The target is the bacterial citrate lyase acyl carrier protein: MTPKFKAQAGTFESSDIMILIEPVQPDTGRQVDISSTVILQFEADITKTIIQVLDELEIKDVHLIAKDKGALNQTIRARVETAIKRSLGIQKGTL

The starting antibody Fv, numbered sequentially along each chain: VH: QITLKESGPTLVKPTQTLTLTCTFSGFSLDDSQLAISWIRQPPGKALEWLASIYFKGLKNYNPSLKSRLTVTKDTSKNQVVLTMTNMDPVDTATYYCARSRGFIFDYWGQGTLVTVSS VL: DIQMTQSPSSLSTSVGDRVTITCRASQDIVWGLAWYQQKPGKAPKLLIYDADTLQSGVASRFSGSGSGTDFTFTISSLQPEDVATYFCQQDLSLPLTFGQGTKLEIK

All structures and outcomes here are computed predictions, and none has been measured.

The first design makes the edit heavy F103->R in CDR-H3, where the phenylalanine rests against target H63 and I65. Predicted affinity is higher, and this becomes the baseline. The arginine keeps the I65 contact and forms a salt bridge with target E22. That charge pairing probably outweighs the backbone hydrogen bonds lost at light L94.

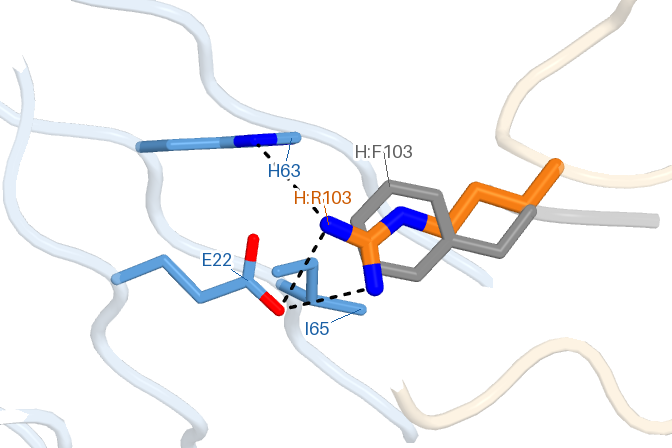
Heavy F103->R beside target E22, H63 and I65, with the old side chain gray, the new one orange and target residues blue. The close-ups each come from a single predicted structure, whose polar contacts are dashed; the description keeps to bonds found in a majority of the models.

Heavy L58->T changes a CDR-H2 leucine that lies across target V24, T28, Q31 and H63. Predicted affinity is lower, so the leucine stays. Threonine reaches only Q31, and seems too short and polar to cover this patch.

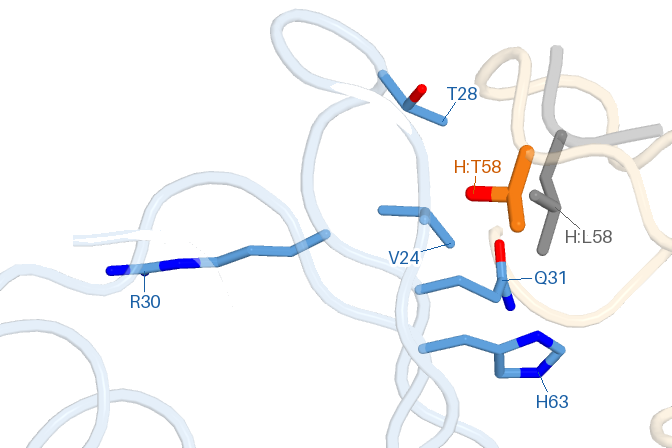
Heavy L58->T with target V24, T28, R30, Q31 and H63.

In CDR-H1, heavy S32->D replaces a serine whose backbone hydrogen-bonds to target Q31. Predicted affinity is about the same, and the baseline stands. Aspartate makes the same bond, as expected for a contact that does not use the side chain.

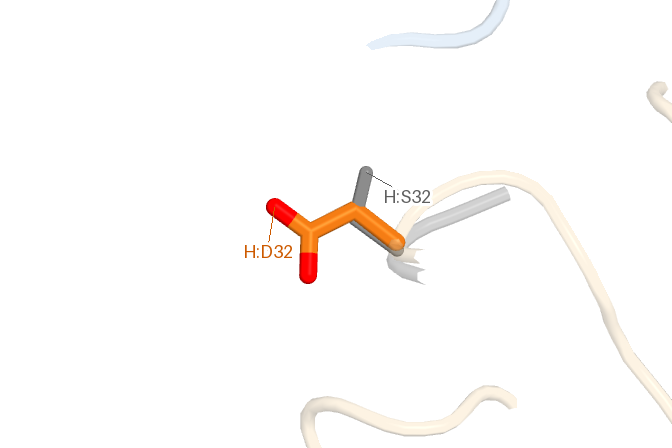
Heavy S32->D, with no target residue near enough to draw.

Light V30->Y/W31->D alters two CDR-L1 neighbors. The valine touches target F12 and M18, and the tryptophan touches F12, K67 and K69. The pair gives lower predicted affinity and is dropped. Tyrosine keeps the valine's contacts and adds a hydrogen bond to target Q8, while aspartate stays on F12 and forms a salt bridge with K69 but leaves K67. Exposed polar contacts may barely repay the water they displace, though neither edit can be singled out.

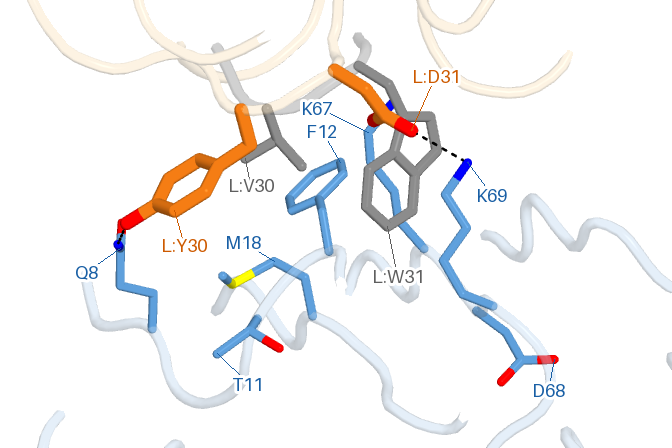
Light V30->Y/W31->D with target Q8, F12, M18, K67 and K69.

Light W31->E replaces only the tryptophan, with its contacts to target F12, K67 and K69. There is little change in predicted affinity, and the tryptophan is retained. Glutamate only grazes K69, while heavy R101 gains a salt bridge with target E43. Either the ring contributes little in this pose or gains elsewhere offset its loss.

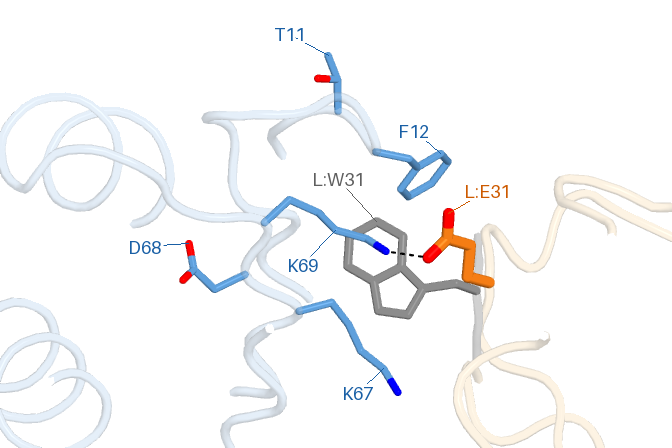
Light W31->E near target T11, F12, K67, D68 and K69.

The next design is heavy G102->L/light L92->I. The CDR-H3 glycine has no consistent target contact, and the CDR-L3 leucine touches target L20 and K67. Predicted affinity comes out higher, so both edits enter the baseline. Heavy L102 now lies on the target strand at D33, I34 and S35, while light I92 keeps only L20. Filling the space beside the strand is a plausible reason, but the edits are not tested separately.

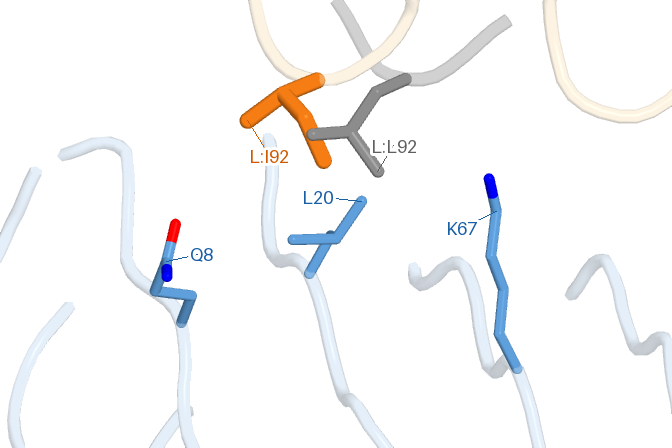
Light L92->I with target Q8, L20 and K67.

Heavy L102->N/light L94->N swaps two leucines for amides. The heavy one covers target D33, I34 and S35, and the light one touches E22 and makes backbone hydrogen bonds to K6 and E22. With predicted affinity essentially level, neither edit is kept. Heavy N102 hydrogen-bonds to the backbone of target I34, perhaps making up for the lost packing, and light N94 preserves the leucine's contacts.

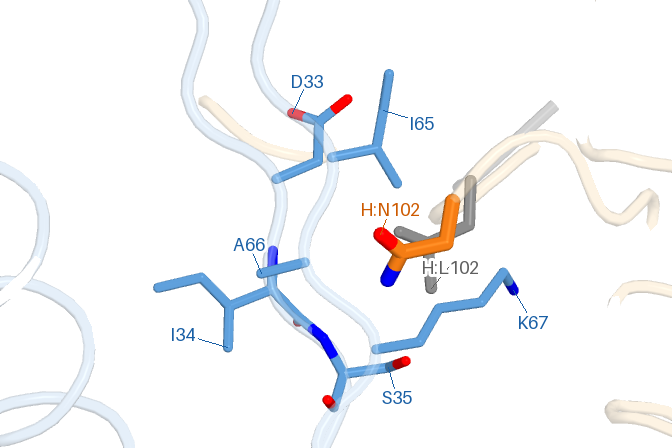
Heavy L102->N with target D33, I34, S35 and I65.

Heavy S32->R/Q33->N involves the serine bonded to target Q31 and a glutamine that leans on target D33 and hydrogen-bonds to the I34 backbone. This design has lower predicted affinity and is set aside. Arginine keeps the backbone bond, but asparagine only brushes the strand. Being one methylene shorter, its amide probably cannot reach the same partner.

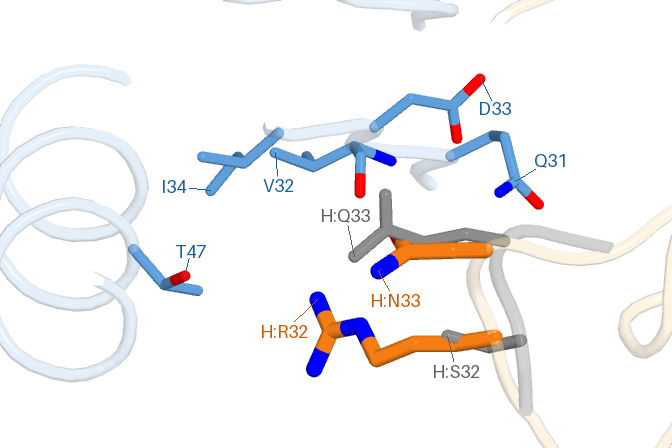
Heavy S32->R/Q33->N with target Q31, V32, D33 and I34.

Light I92->D puts an acid where isoleucine contacts target L20. Predicted affinity is higher, making this the new baseline. Aspartate forms both a salt bridge and a backbone hydrogen bond with target K6, and light W31 gains contacts with target I19, L20 and I65. The benefit likely comes from pairing with the lysine together with the tryptophan's broader packing.

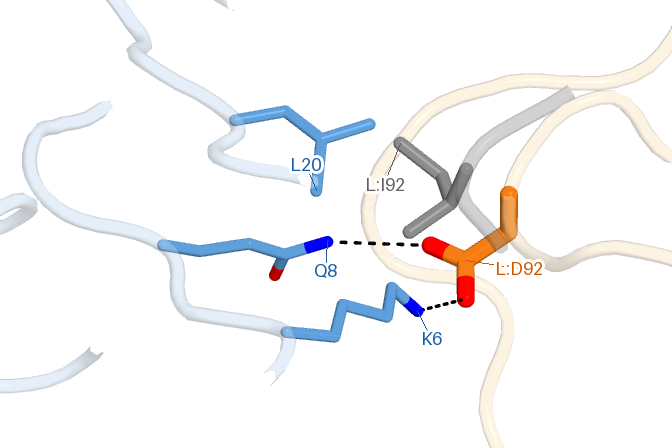
Light I92->D with target K6, Q8 and L20.

Light G32->Q/D50->Q changes a CDR-L1 glycine that scarcely meets target K67 and a CDR-L2 aspartate that forms a salt bridge with it. The result is lower predicted affinity, so the baseline holds. Light Q32 hydrogen-bonds to K67 and light Q50 to target S35, but the salt bridge is gone and light W31 leaves target M18, I19 and L20. Neutral hydrogen bonds appear to be a poor trade for those contacts.

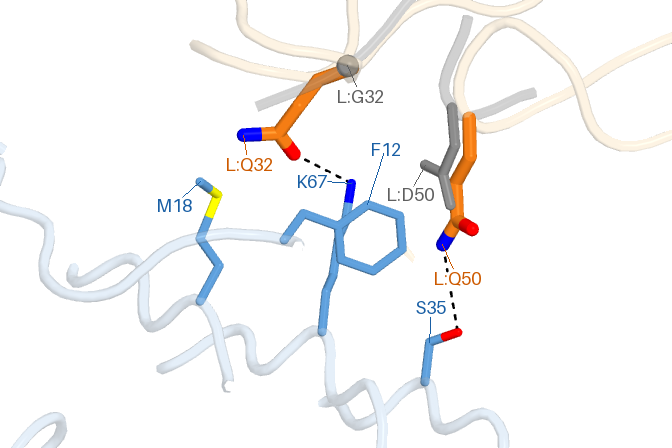
Light G32->Q/D50->Q with target F12, M18, S35 and K67.

In heavy Y54->R/light S93->W, the outgoing CDR-H2 tyrosine sits against target Q31 and H63, and the CDR-L3 serine hydrogen-bonds to target K6. Predicted affinity is much lower, and both edits are discarded. Arginine forms a salt bridge with target D33 and a hydrogen bond to H63, while tryptophan lies against K6 and L20. However, heavy S32 and light D92 lose their backbone hydrogen bonds, suggesting that the new side chains disturb the surrounding fit.

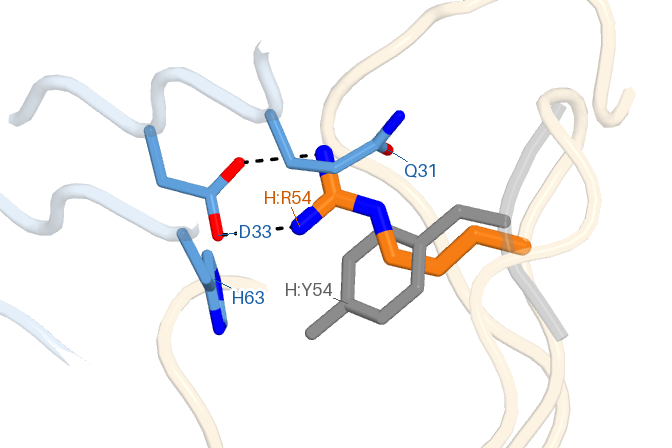
Heavy Y54->R with target Q31, D33 and H63.

Heavy R103->D/light W31->P replaces the arginine on target E22 and I65, and the tryptophan now spanning target M18 to L20 and I65 to K67. Predicted affinity is far lower, leaving the baseline in place. The complex cannot be modelled reliably, so no new contacts can be assigned. An acid near E22 could be repelled, and proline would remove a broad packing surface while constraining the loop.

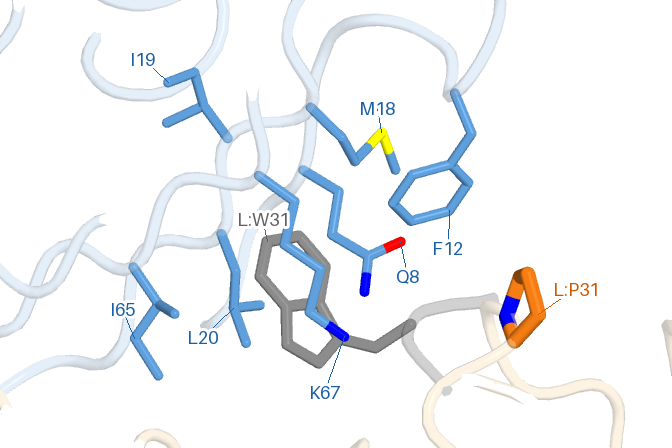
Light W31->P laid onto the baseline pose, with target M18, I19, L20, I65 and K67.

Heavy L29->A/light S93->Y changes a CDR-H1 leucine with no stable target contact and the serine that hydrogen-bonds to target K6. Predicted affinity is higher, and both edits are carried forward. Tyrosine lies against K6, while alanine still makes no lasting contact. A ring along the lysine's aliphatic stem may help, though an indirect effect of the alanine on its loop cannot be excluded.

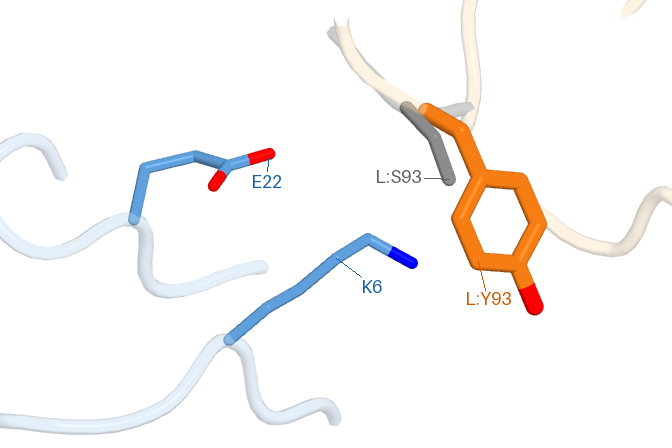
Light S93->Y with target K6 and E22.

Heavy Q33->M/light W31->V edits the glutamine on target D33 and I34, and the tryptophan that covers the M18 and I65 strands and makes a backbone hydrogen bond to target K67. Lower predicted affinity rules the pair out. Methionine touches D33 and I34 without the hydrogen bond, valine reaches only target F12, and light D92 loses its salt bridge. Any of these losses could contribute.

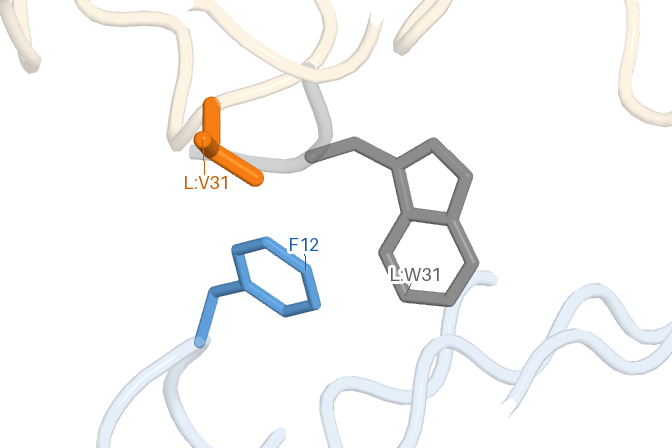
Light W31->V near target F12, with the old binder laid onto the new pose.

Heavy Y54->Q/R103->F replaces the tyrosine on target Q31 and H63 and returns the arginine on E22 and I65 to phenylalanine. Predicted affinity is much lower, and the baseline is unchanged. No dependable pose emerges, so contacts cannot explain the result. Phenylalanine cannot pair with E22, but the missing tyrosine ring may matter too.

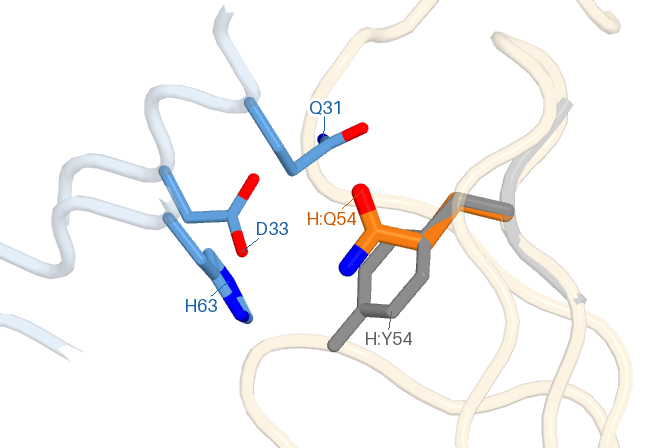
Heavy Y54->Q laid onto the baseline pose, with target Q31, D33 and H63.

Heavy Q33->V/light D92->I exchanges the glutamine bonded to the target I34 backbone and the aspartate engaging target K6 and Q8. This gives far lower predicted affinity and is not kept. Valine hardly reaches its strand, isoleucine contacts target L20 and K67, and light W31 loses M18, I19 and L20. Removing polar anchors from both chains at once probably accounts for the size of the drop.

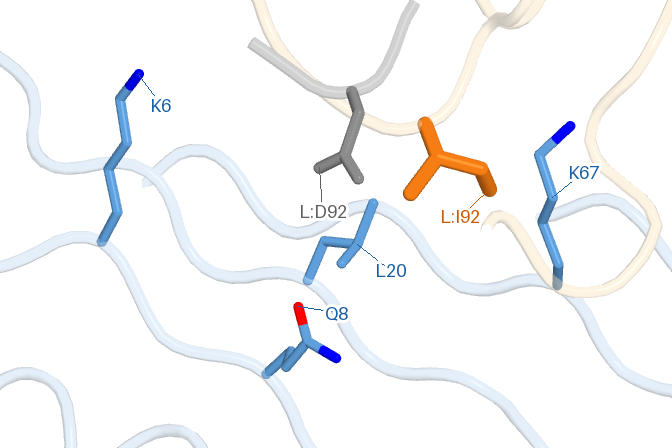
Light D92->I with target K6, Q8, L20 and K67.

Heavy S32->H revisits the serine whose backbone bonds to target Q31. Predicted affinity hardly moves, so serine remains. Histidine keeps that bond, again suggesting that the side chain matters little here.

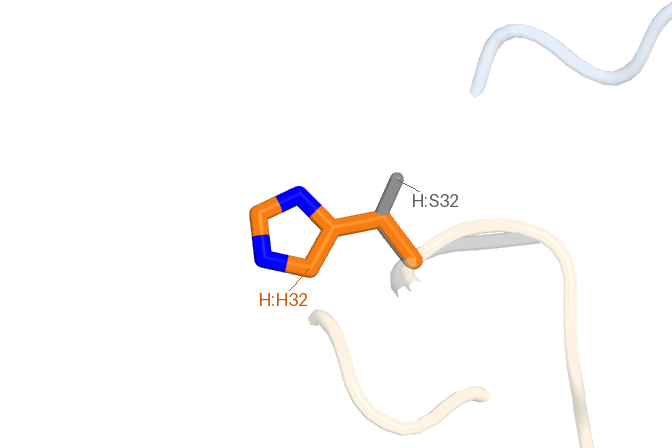
Heavy S32->H, with no target residue within drawing range.

The best design overall carries heavy L29->A/G102->L/F103->R and light L92->D/S93->Y. Its modelled interface is confident, and its predicted affinity is far higher than that of the start: VH: QITLKESGPTLVKPTQTLTLTCTFSGFSADDSQLAISWIRQPPGKALEWLASIYFKGLKNYNPSLKSRLTVTKDTSKNQVVLTMTNMDPVDTATYYCARSRLRIFDYWGQGTLVTVSS VL: DIQMTQSPSSLSTSVGDRVTITCRASQDIVWGLAWYQQKPGKAPKLLIYDADTLQSGVASRFSGSGSGTDFTFTISSLQPEDVATYFCQQDDYLPLTFGQGTKLEIK

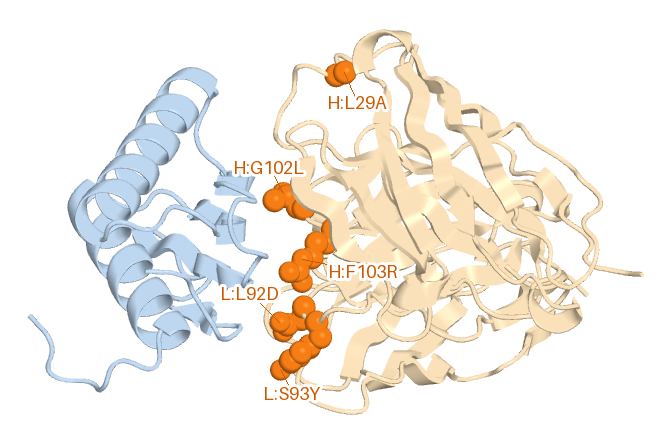
The final complex, with the target pale blue, the binder pale orange and side chains that differ from the start as orange spheres.

Against this target, the predictions favor complementary charges around a packed face of strands. That means arginine at heavy 103 for target E22, aspartate at light 92 for target K6, and acids at light 50 and 91 for target K67, although light 91 is never varied. Heavy 33 is best served by glutamine, long enough to hydrogen-bond to the target I34 backbone.

For packing, they favor heavy Y54 and L58 over target Q31 and H63, light Y93 against target K6, and light W31 across the target's M18 and I65 strands once light D92 is present. Heavy 102 accepts leucine or asparagine, and heavy 32 is permissive. Much of this rests on paired edits, but the predictions argue against shortening heavy 33 or 58, removing the charge pairs, or adding contacts at the cost of neighboring ones.